# Editing a nanobody against an Aeromonas ArsR family regulator

The target is an ArsR family transcriptional regulator from Aeromonas: MSGKEFVLEDQRLIILKELKDQNGYETNDSILDVVLESWGHRISRDAVRTQICWLEEQNLVTTRTMGEYLIAKLTSRGFDVAKGDATVPGVKKPRPE

The starting nanobody, numbered sequentially rather than by an antibody scheme: QVQLQESGGGLVQAGGSLRLSCTTSGRNTNLLRLSWFRQAPGEEREFVGAILSHDGSTYYADSVKGRFTISRDNAKNTFYLQMNSLKTEDTAVYYCAASRFLSRSRSPETYPYWGQGTQVTVSS

Predicted starting complex, target first:
Amino acid sequence: MSGKEFVLEDQRLIILKELKDQNGYETNDSILDVVLESWGHRISRDAVRTQICWLEEQNLVTTRTMGEYLIAKLTSRGFDVAKGDATVPGVKKPRPE
Amino acid sequence: QVQLQESGGGLVQAGGSLRLSCTTSGRNTNLLRLSWFRQAPGEEREFVGAILSHDGSTYYADSVKGRFTISRDNAKNTFYLQMNSLKTEDTAVYYCAASRFLSRSRSPETYPYWGQGTQVTVSS
């Protein structure tokens, strides 16, 4: 697994875990950008949106648009992956606590 | 699932022309940024050009400006890359890519949807 692939897999897990911790299991791309930055991933808002869309293609989140924001919401499968109860190629496995 | 499919690749002599097509389908058909990338063996994917759906504006990599033109046909959910005055250095696998979001980014990491690629080979 290349360093680029590992970085993307980490970003995707961070997004899923943050959604799991949010009220209603959803938040917008602007907040997710800030969360990713706090974990050492300084990427553009366009790149955050790309990861959200990737997660949607895997049926791990659903999306809707609200003005300039992209809202991502966990699916049941996305919740299981964030928790470590399921695995999906392209998403980093959560570490044991 | 957003699906993109390239067609029109092939072998062409230097100085010739070729037109690639990318047909889009699936959910989220409101694709606002449509692009072509290419990749030669051992190289990273390189931006070729893009068209923005809202106003039809286009922008291109310097290496192809004046030779390549992007256009679209919304009725067919298809956009095109017209390649004229082809050079041997244009030889690559060409990919179409798309995003639901307007931006002028040229980075592959800002495109969530990709085709599988079509080979273009320019012989001297």

Every structure and binding outcome here is a computed prediction, not a measurement.

## Step 1: Tyr111→Phe

Tyr111, in the binder's CDR3 loop, only grazes Thr50 on a target helix. With Tyr111→Phe, the binder is predicted to bind less readily, so the starting design stays.

The variant has no reliable pose to inspect. The edit removes just a hydroxyl, and such a faint contact doesn't explain the loss.

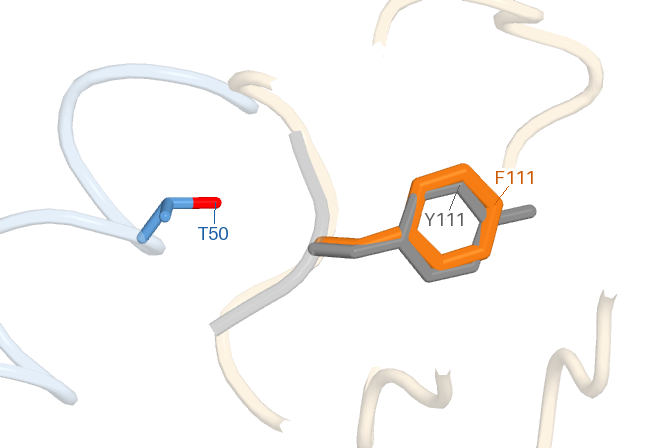
Tyr111→Phe beside target Thr50, with the old side chain in gray, the new one in orange and target residues in blue. Throughout, dashed lines are the polar contacts of just the one model drawn; the description keeps to bonds found in a majority of the models.

## Step 2: Phe101→Tyr

Phe101 in CDR3 rests against the target's Arg49, Cys53 and Leu70. The prediction is that Phe101→Tyr weakens binding greatly, and the edit is dropped.

No convincing complex emerges. Leucine, cysteine and the aliphatic stem of arginine can make a greasy seat for a ring, and I suspect an added hydroxyl finds either no room there or no hydrogen-bond partner.

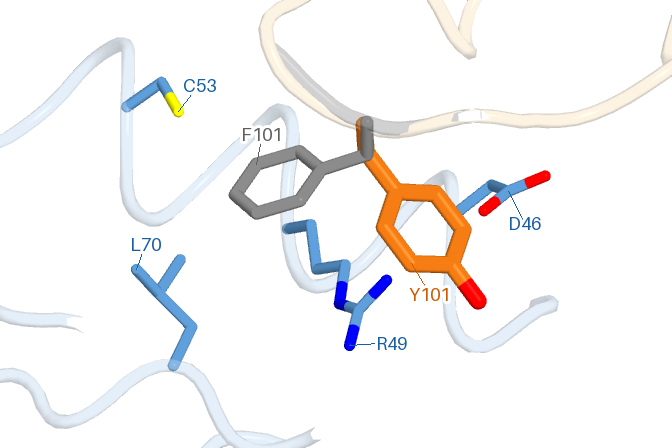
Phe101→Tyr laid onto the earlier design's pose, with target Asp46, Arg49, Cys53 and Leu70.

## Step 3: Asn28→Arg

Asn28 in CDR1 makes no lasting contact with the target. For Asn28→Arg, predicted binding is about level with the starting design, which stays in place.

The arginine forms a salt bridge with target Glu56 and a hydrogen bond to target Thr63, while binder Gln1 gains a hydrogen bond to target Asn59. These may only repay the cost of desolvating and ordering a long side chain, especially as binder Arg100 already engages Glu56 and Thr63.

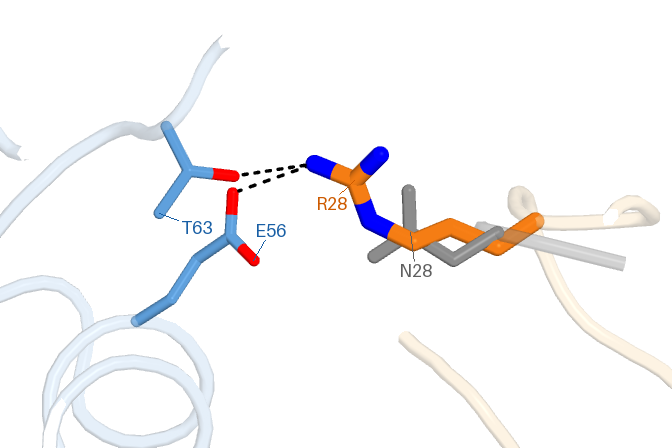
Asn28→Arg with target Glu56 and Thr63.

## Step 4: Ser103→Arg/Tyr111→Phe

In CDR3, Ser103 hydrogen-bonds to target Asp46, and Tyr111 brushes target Thr50. Set against the best design so far, Ser103→Arg/Tyr111→Phe is computed to bind far more weakly and is discarded.

Its placement on the target is uncertain. Arginine complements aspartate in charge, but may be too long for a spot that serine already reaches. Tyr111→Phe alone costs less, which suggests the arginine adds harm of its own.

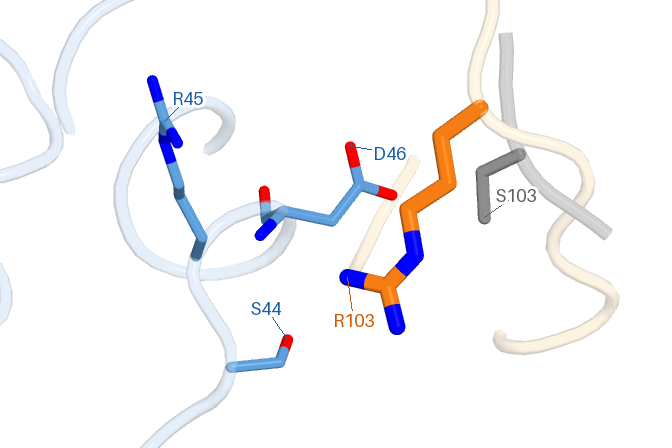
Ser103→Arg with target Ser44, Arg45 and Asp46.

## Step 5: Asn28→His/Tyr111→Phe

This step edits Asn28 in CDR1, which has no steady partner, and Tyr111 in CDR3, at the edge of target Thr50. Think of the pair as a predicted upgrade to binding. It becomes the best design so far, and both edits carry forward.

His28 hydrogen-bonds to target Glu56, and neighboring binder Arg27 now leans on Glu56 and hydrogen-bonds to target Asn59. Phe111 still only skims Thr50. Since Tyr111→Phe alone is a loss, the histidine probably supplies the gain, perhaps because its compact ring reaches the glutamate while letting Arg27 settle alongside.

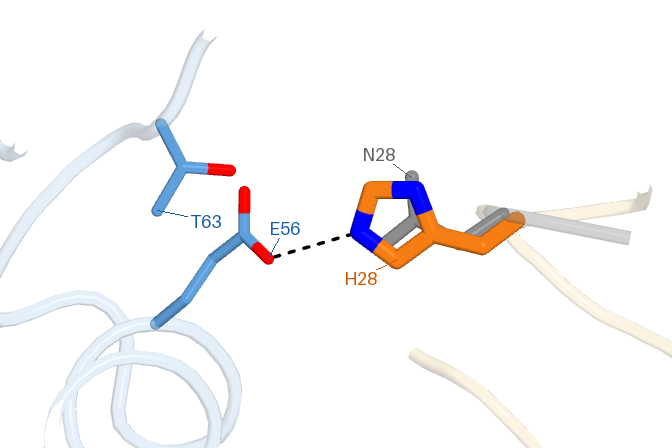
Asn28→His with target Glu56 and Thr63.

## Step 6: Leu102→Tyr

Leu102 in CDR3 has no consistent target contact. Grafting Leu102→Tyr onto the best design so far leaves its modelled grip about the same, and the edit isn't kept.

The tyrosine just reaches target Asp46, and binder Phe101 regains contact with target Cys53. Position 102 seems too peripheral for the larger ring to add much.

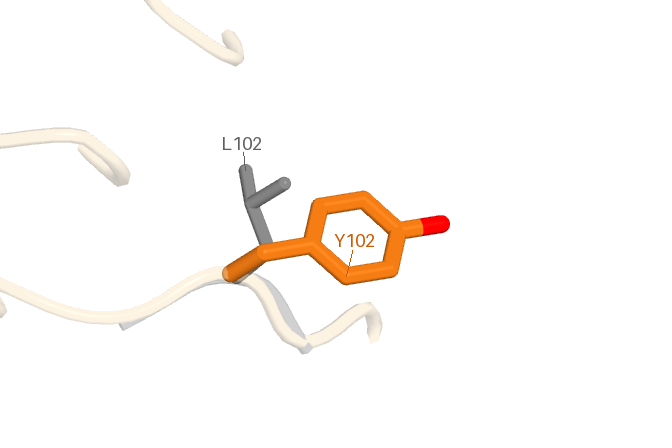
Leu102→Tyr, with no target residue close enough to be drawn.

## Step 7: Arg100→Tyr/Ser103→Asp

Arg100 in CDR3 forms a salt bridge with target Glu56 and a hydrogen bond to target Thr63, while binder Ser103 bonds to target Asp46. Carrying Arg100→Tyr/Ser103→Asp, the binder is expected to bind far less readily, so neither edit stays.

There is no trustworthy pose. One edit removes a positive charge beside a glutamate, and the other puts a negative charge beside an aspartate. Either could hurt, and this step can't separate them.

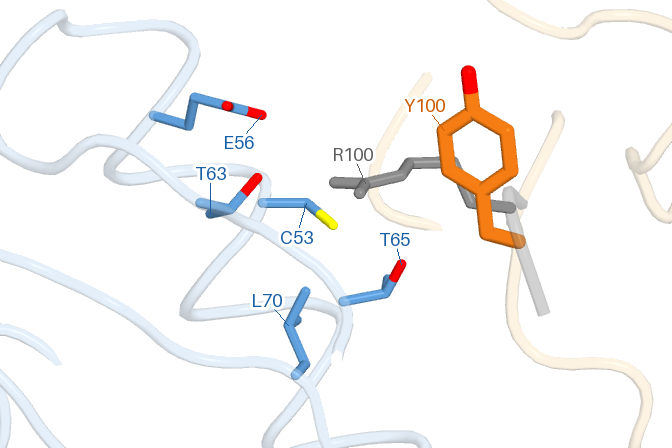
Arg100→Tyr laid onto the earlier design's pose, with target Cys53, Glu56, Thr63, Thr65 and Leu70.

## Step 8: Arg27→His/Phe101→Arg

Arg27 in CDR1 lies against target Glu56, pairs with its charge, and hydrogen-bonds to its backbone and to target Asn59. Phe101 in CDR3 sits on target Arg49 and Leu70. The expectation is that Arg27→His/Phe101→Arg weakens binding severely, and the pair is set aside.

The variant can't be placed with confidence. It plausibly gives up both a polar network and a hydrophobic contact, though this step alone doesn't apportion the blame.

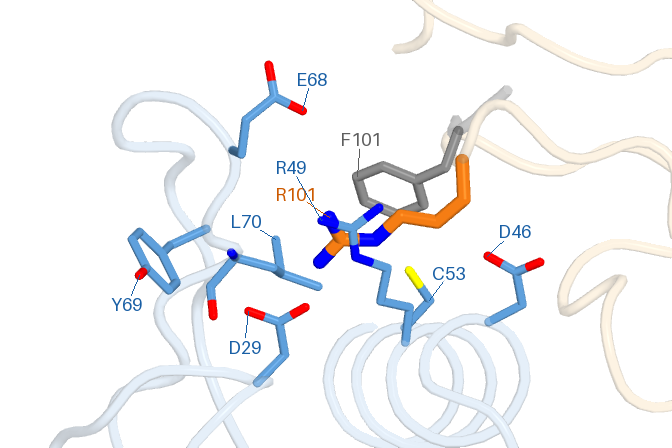
Phe101→Arg laid onto the earlier design's pose, with target residues including Asp46, Arg49, Cys53 and Leu70.

## Step 9: Phe101→Tyr

Phe101→Tyr returns, now in the design carrying His28 and Phe111, where the old ring contacts target Arg49 and Leu70. The result for predicted binding is a large loss against the best design so far, and Phe101 stays.

Again no dependable pose appears. The added CDR1 contacts apparently can't make up for a hydroxyl on this ring.

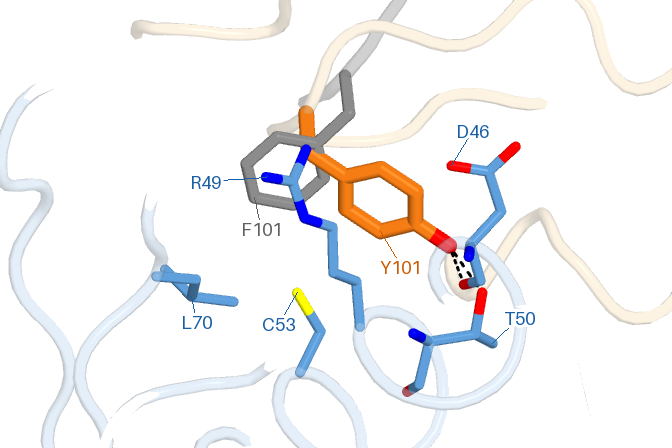
Phe101→Tyr with target Asp46, Arg49, Thr50, Cys53 and Leu70.

## Step 10: Phe101→Arg

Here Phe101→Arg comes alone, replacing the ring that lies on target Arg49 and Leu70. Versus the best design so far, predicted binding is much weaker, and the edit is rejected.

With no clear pose, I can only infer that a flexible cation is a poor neighbor for the target's arginine and leucine. Tyrosine and arginine both add polarity and length, and this site appears to want a snug nonpolar group.

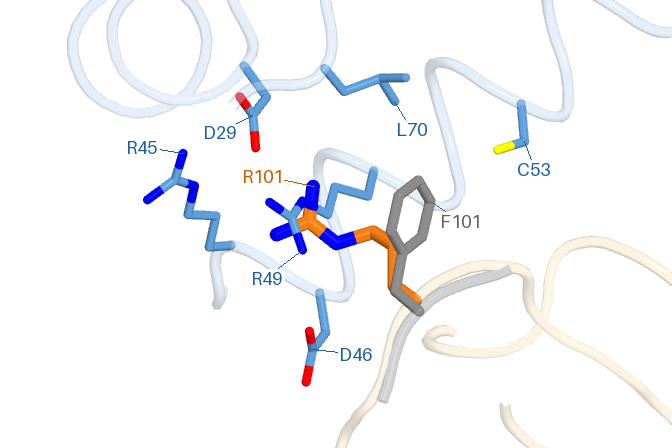
Phe101→Arg laid onto the earlier design's pose, with target residues including Asp46, Arg49, Cys53 and Leu70.

## Step 11: Pro112→Thr

Pro112 in CDR3 nestles against Thr50 and Cys53 on the target helix. Read Pro112→Thr as a major downgrade to computed binding; the proline stays.

Threonine still touches Cys53 and adds a hydrogen bond to the Thr50 backbone. Binder Arg100 and Phe101 gain contact with Cys53, but binder Tyr113 loses it, and binder Arg27 loses its hydrogen bonds to target Asn59 and the Glu56 backbone. Proline restricts the backbone, so it may hold CDR3 in a shape that also seats CDR1.

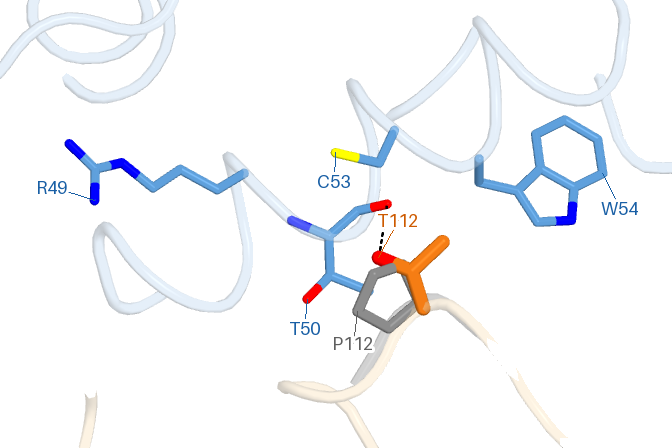
Pro112→Thr with target Arg49, Thr50, Cys53 and Trp54.

## Step 12: Tyr113→Thr

Tyr113 in CDR3 lies across target Cys53 and Glu57. Putting Tyr113→Thr into the best design so far loosens its predicted grip sharply, so it isn't adopted.

The binding geometry is left unresolved. A short, branched threonine probably can't cover the stretch of helix that the tyrosine spans.

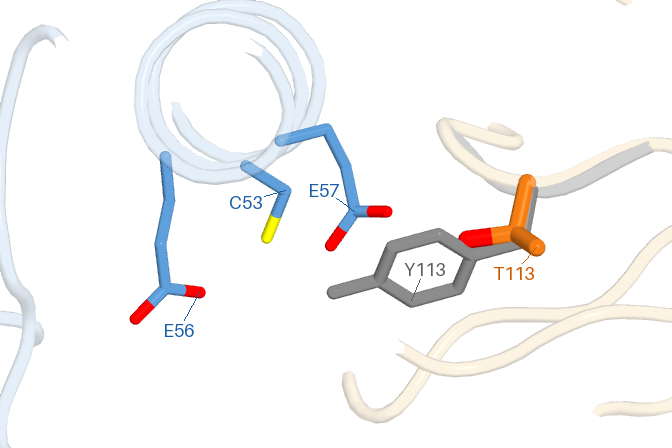
Tyr113→Thr laid onto the earlier design's pose, with target Cys53, Glu56 and Glu57.

## Step 13: Arg27→His

Arg27→His now comes alone, replacing the CDR1 residue that holds target Glu56 and Asn59. So edited, the binder is predicted to bind much less readily, and Arg27 is retained.

No well-defined complex results. Histidine is shorter and mostly neutral, so it likely can't reproduce the salt bridge or span the same hydrogen bonds. Each edit from step 8 is therefore damaging by itself in these predictions.

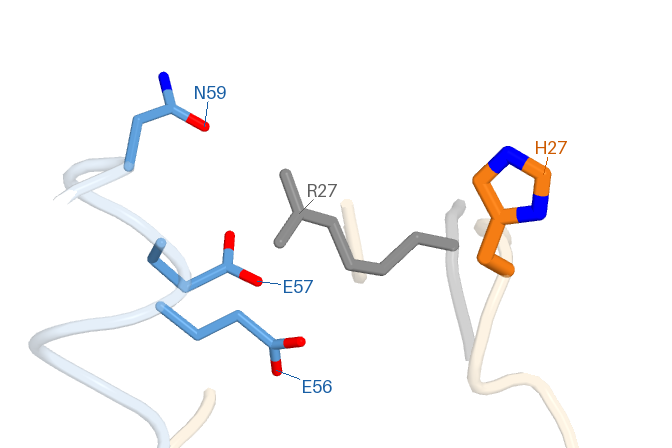
Arg27→His with target Glu56, Glu57 and Asn59.

## Step 14: Glu109→Tyr/Tyr113→Phe

In CDR3, Glu109 hydrogen-bonds through its backbone to target Thr50, and Tyr113 covers target Cys53 and Glu57. The forecast is that Glu109→Tyr/Tyr113→Phe weakens binding greatly, and the pair is dropped.

The pose is too uncertain to read contacts from. One edit trades a charge for a ring and the other removes a hydroxyl, and this variant alone can't say which matters.

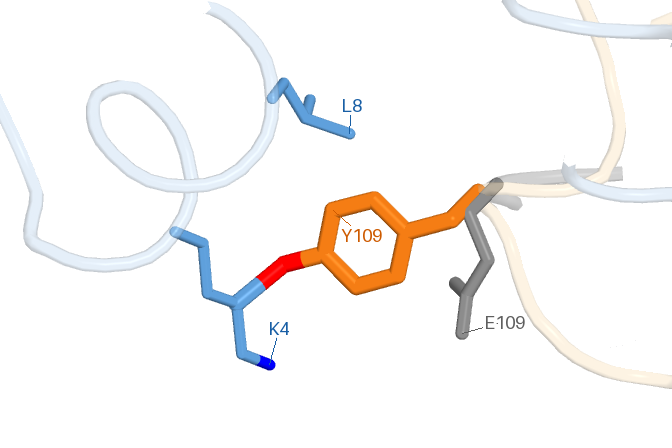
Glu109→Tyr with target Lys4 and Leu8.

## Step 15: Thr110→Asn

Thr110 in CDR3 presses on target Asp46, and its backbone hydrogen-bonds to target Thr50. For Thr110→Asn, modelled binding shows a large loss relative to the best design so far, which stands.

Asparagine keeps those contacts and adds a hydrogen bond to the backbone of target Ala47. Binder Arg33 gains a salt bridge with Asp46, while binder Arg27 loses its bond to the target's Glu56 backbone. These changes don't readily explain so large a drop, a reminder that added contacts need not improve a design.

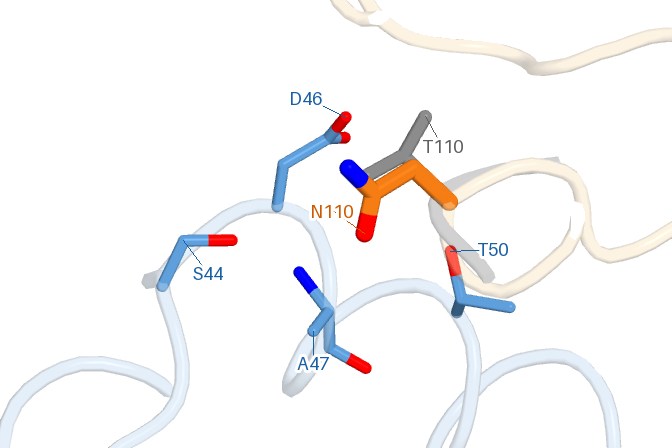
Thr110→Asn with target Ser44, Asp46, Ala47 and Thr50.

## Step 16: His28→Asn/Leu31→Phe

In CDR1, His28 hydrogen-bonds to target Glu56, while Leu31 has no stable target contact. Compared with the best design so far, His28→Asn/Leu31→Phe is predicted to bind more weakly and isn't kept.

Neither new residue engages the target steadily, though binder framework residue Val2 gains packing against target Glu57. Losing the histidine's bond is the likely cause, in line with step 5, but an effect of Phe31 can't be excluded.

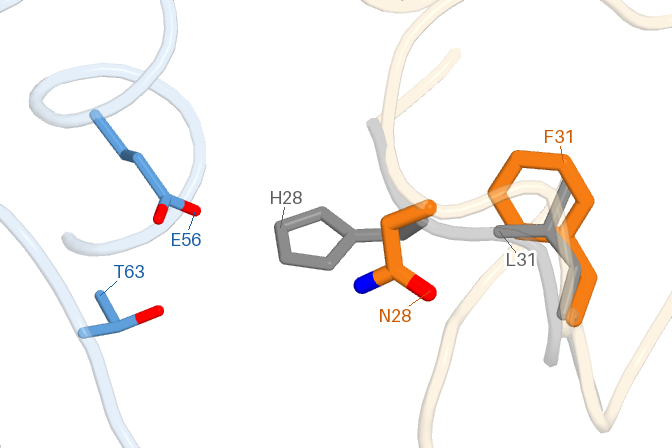
His28→Asn/Leu31→Phe with target Glu56 and Thr63.

## Step 17: Thr110→His/Pro112→His

Thr110 and Pro112 in CDR3 together contact Asp46, Thr50 and Cys53 along the target helix. Consider Thr110→His/Pro112→His a steep downgrade in expected binding; both original residues stay.

The variant finds no credible pose. Imidazole rings may be too bulky where the loop runs so close to the helix. Neither edit is isolated, although both positions also fare badly with a different single replacement.

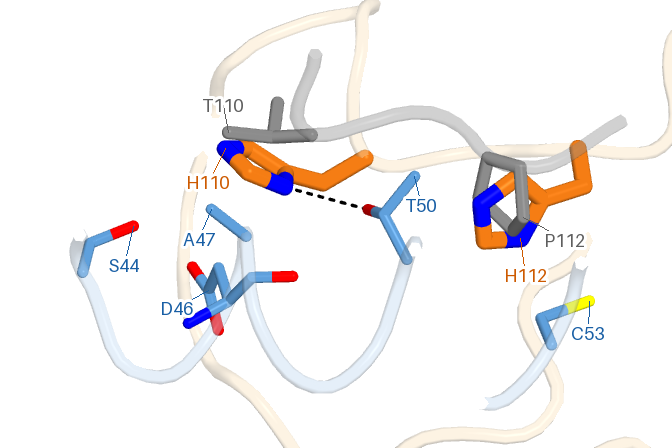
Thr110→His/Pro112→His with target Ser44, Asp46, Ala47, Thr50 and Cys53.

## Step 18: Glu109→Tyr

Glu109 in CDR3 contacts target Thr50 through its backbone only. Grafting Glu109→Tyr alone onto the best design so far improves its predicted grip, and the edit carries forward.

Tyr109 keeps the backbone bond and lays its side chain against target Lys4, plausibly because an aromatic face suits lysine's long stem and charged tip. This points to Tyr113→Phe as the problem in step 14. The Tyr113 hydroxyl seems to matter, though its contacts don't show why.

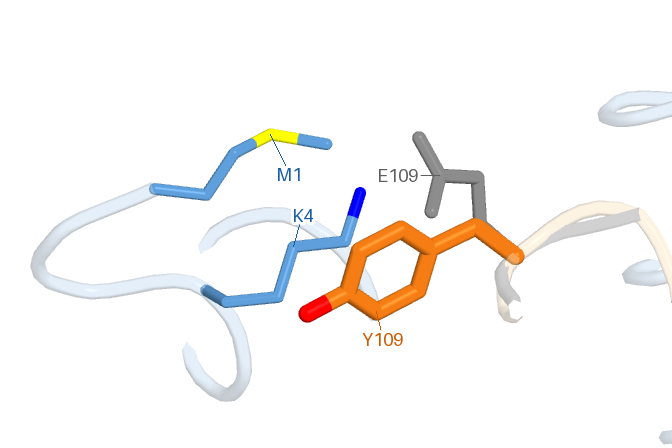
Glu109→Tyr with target Met1 and Lys4.

## Step 19: Tyr113→Gly

Tyr113→Gly removes the CDR3 side chain that rests on target Cys53 and Glu57. With glycine there, the binder is computed to bind far less readily, so Tyr113 stays.

No reliable arrangement emerges. Glycine offers no side chain to pack and may loosen the loop. Taken with threonine and phenylalanine, it suggests that the whole tyrosine is needed.

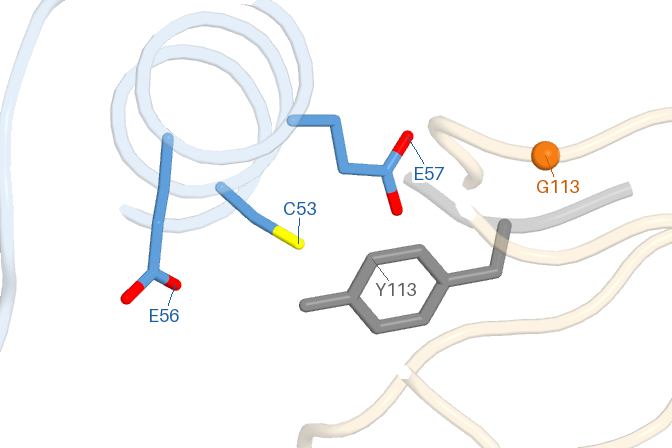
Tyr113→Gly with target Cys53, Glu56 and Glu57.

## The resulting design: Asn28→His/Glu109→Tyr/Tyr111→Phe

The overall best design comes from step 18. It is predicted to bind far better than the start, with moderate confidence in the modelled interface.

Its sequence: QVQLQESGGGLVQAGGSLRLSCTTSGRHTNLLRLSWFRQAPGEEREFVGAILSHDGSTYYADSVKGRFTISRDNAKNTFYLQMNSLKTEDTAVYYCAASRFLSRSRSPYTFPYWGQGTQVTVSS

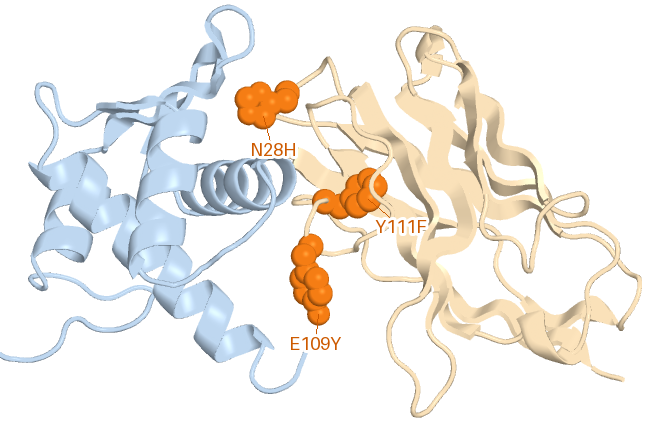
The whole final complex, with the target in pale blue, the binder in pale orange and the side chains that differ from the start as orange spheres.

## What this target wants from a binder

The predictions favor a CDR3 fitted closely to the target helix running from Asp46 to Glu57. Binder Phe101 supplies a nonpolar ring for target Arg49 and Leu70. Binder Thr110 and Pro112 provide compact side chains along target Asp46, Thr50 and Cys53, and binder Tyr113 covers target Cys53 and Glu57. A small hydrogen-bonding residue, binder Ser103, appears to suit target Asp46, and tyrosine at binder position 109 adds packing against target Lys4.

They also favor cations and hydrogen-bond donors around target Glu56. Binder Arg27 and Arg100 pair with its charge and reach on to target Asn59 and Thr63 respectively. At binder position 28, histidine appears to help, whereas another arginine makes little difference. Binder Phe111 comes along with His28 and shows no benefit of its own.

The predictions argue against longer, more polar side chains at binder position 101, histidine at 27, and trimming Tyr113 even by its hydroxyl. The replacements tried at 110 and 112 are costly even when they add hydrogen bonds. Charged residues at 103 and loss of Arg100 also look unfavorable, though that evidence comes only from paired edits. Both predicted gains arise where a side chain with no steady contact finds a partner while the core contacts stay in place.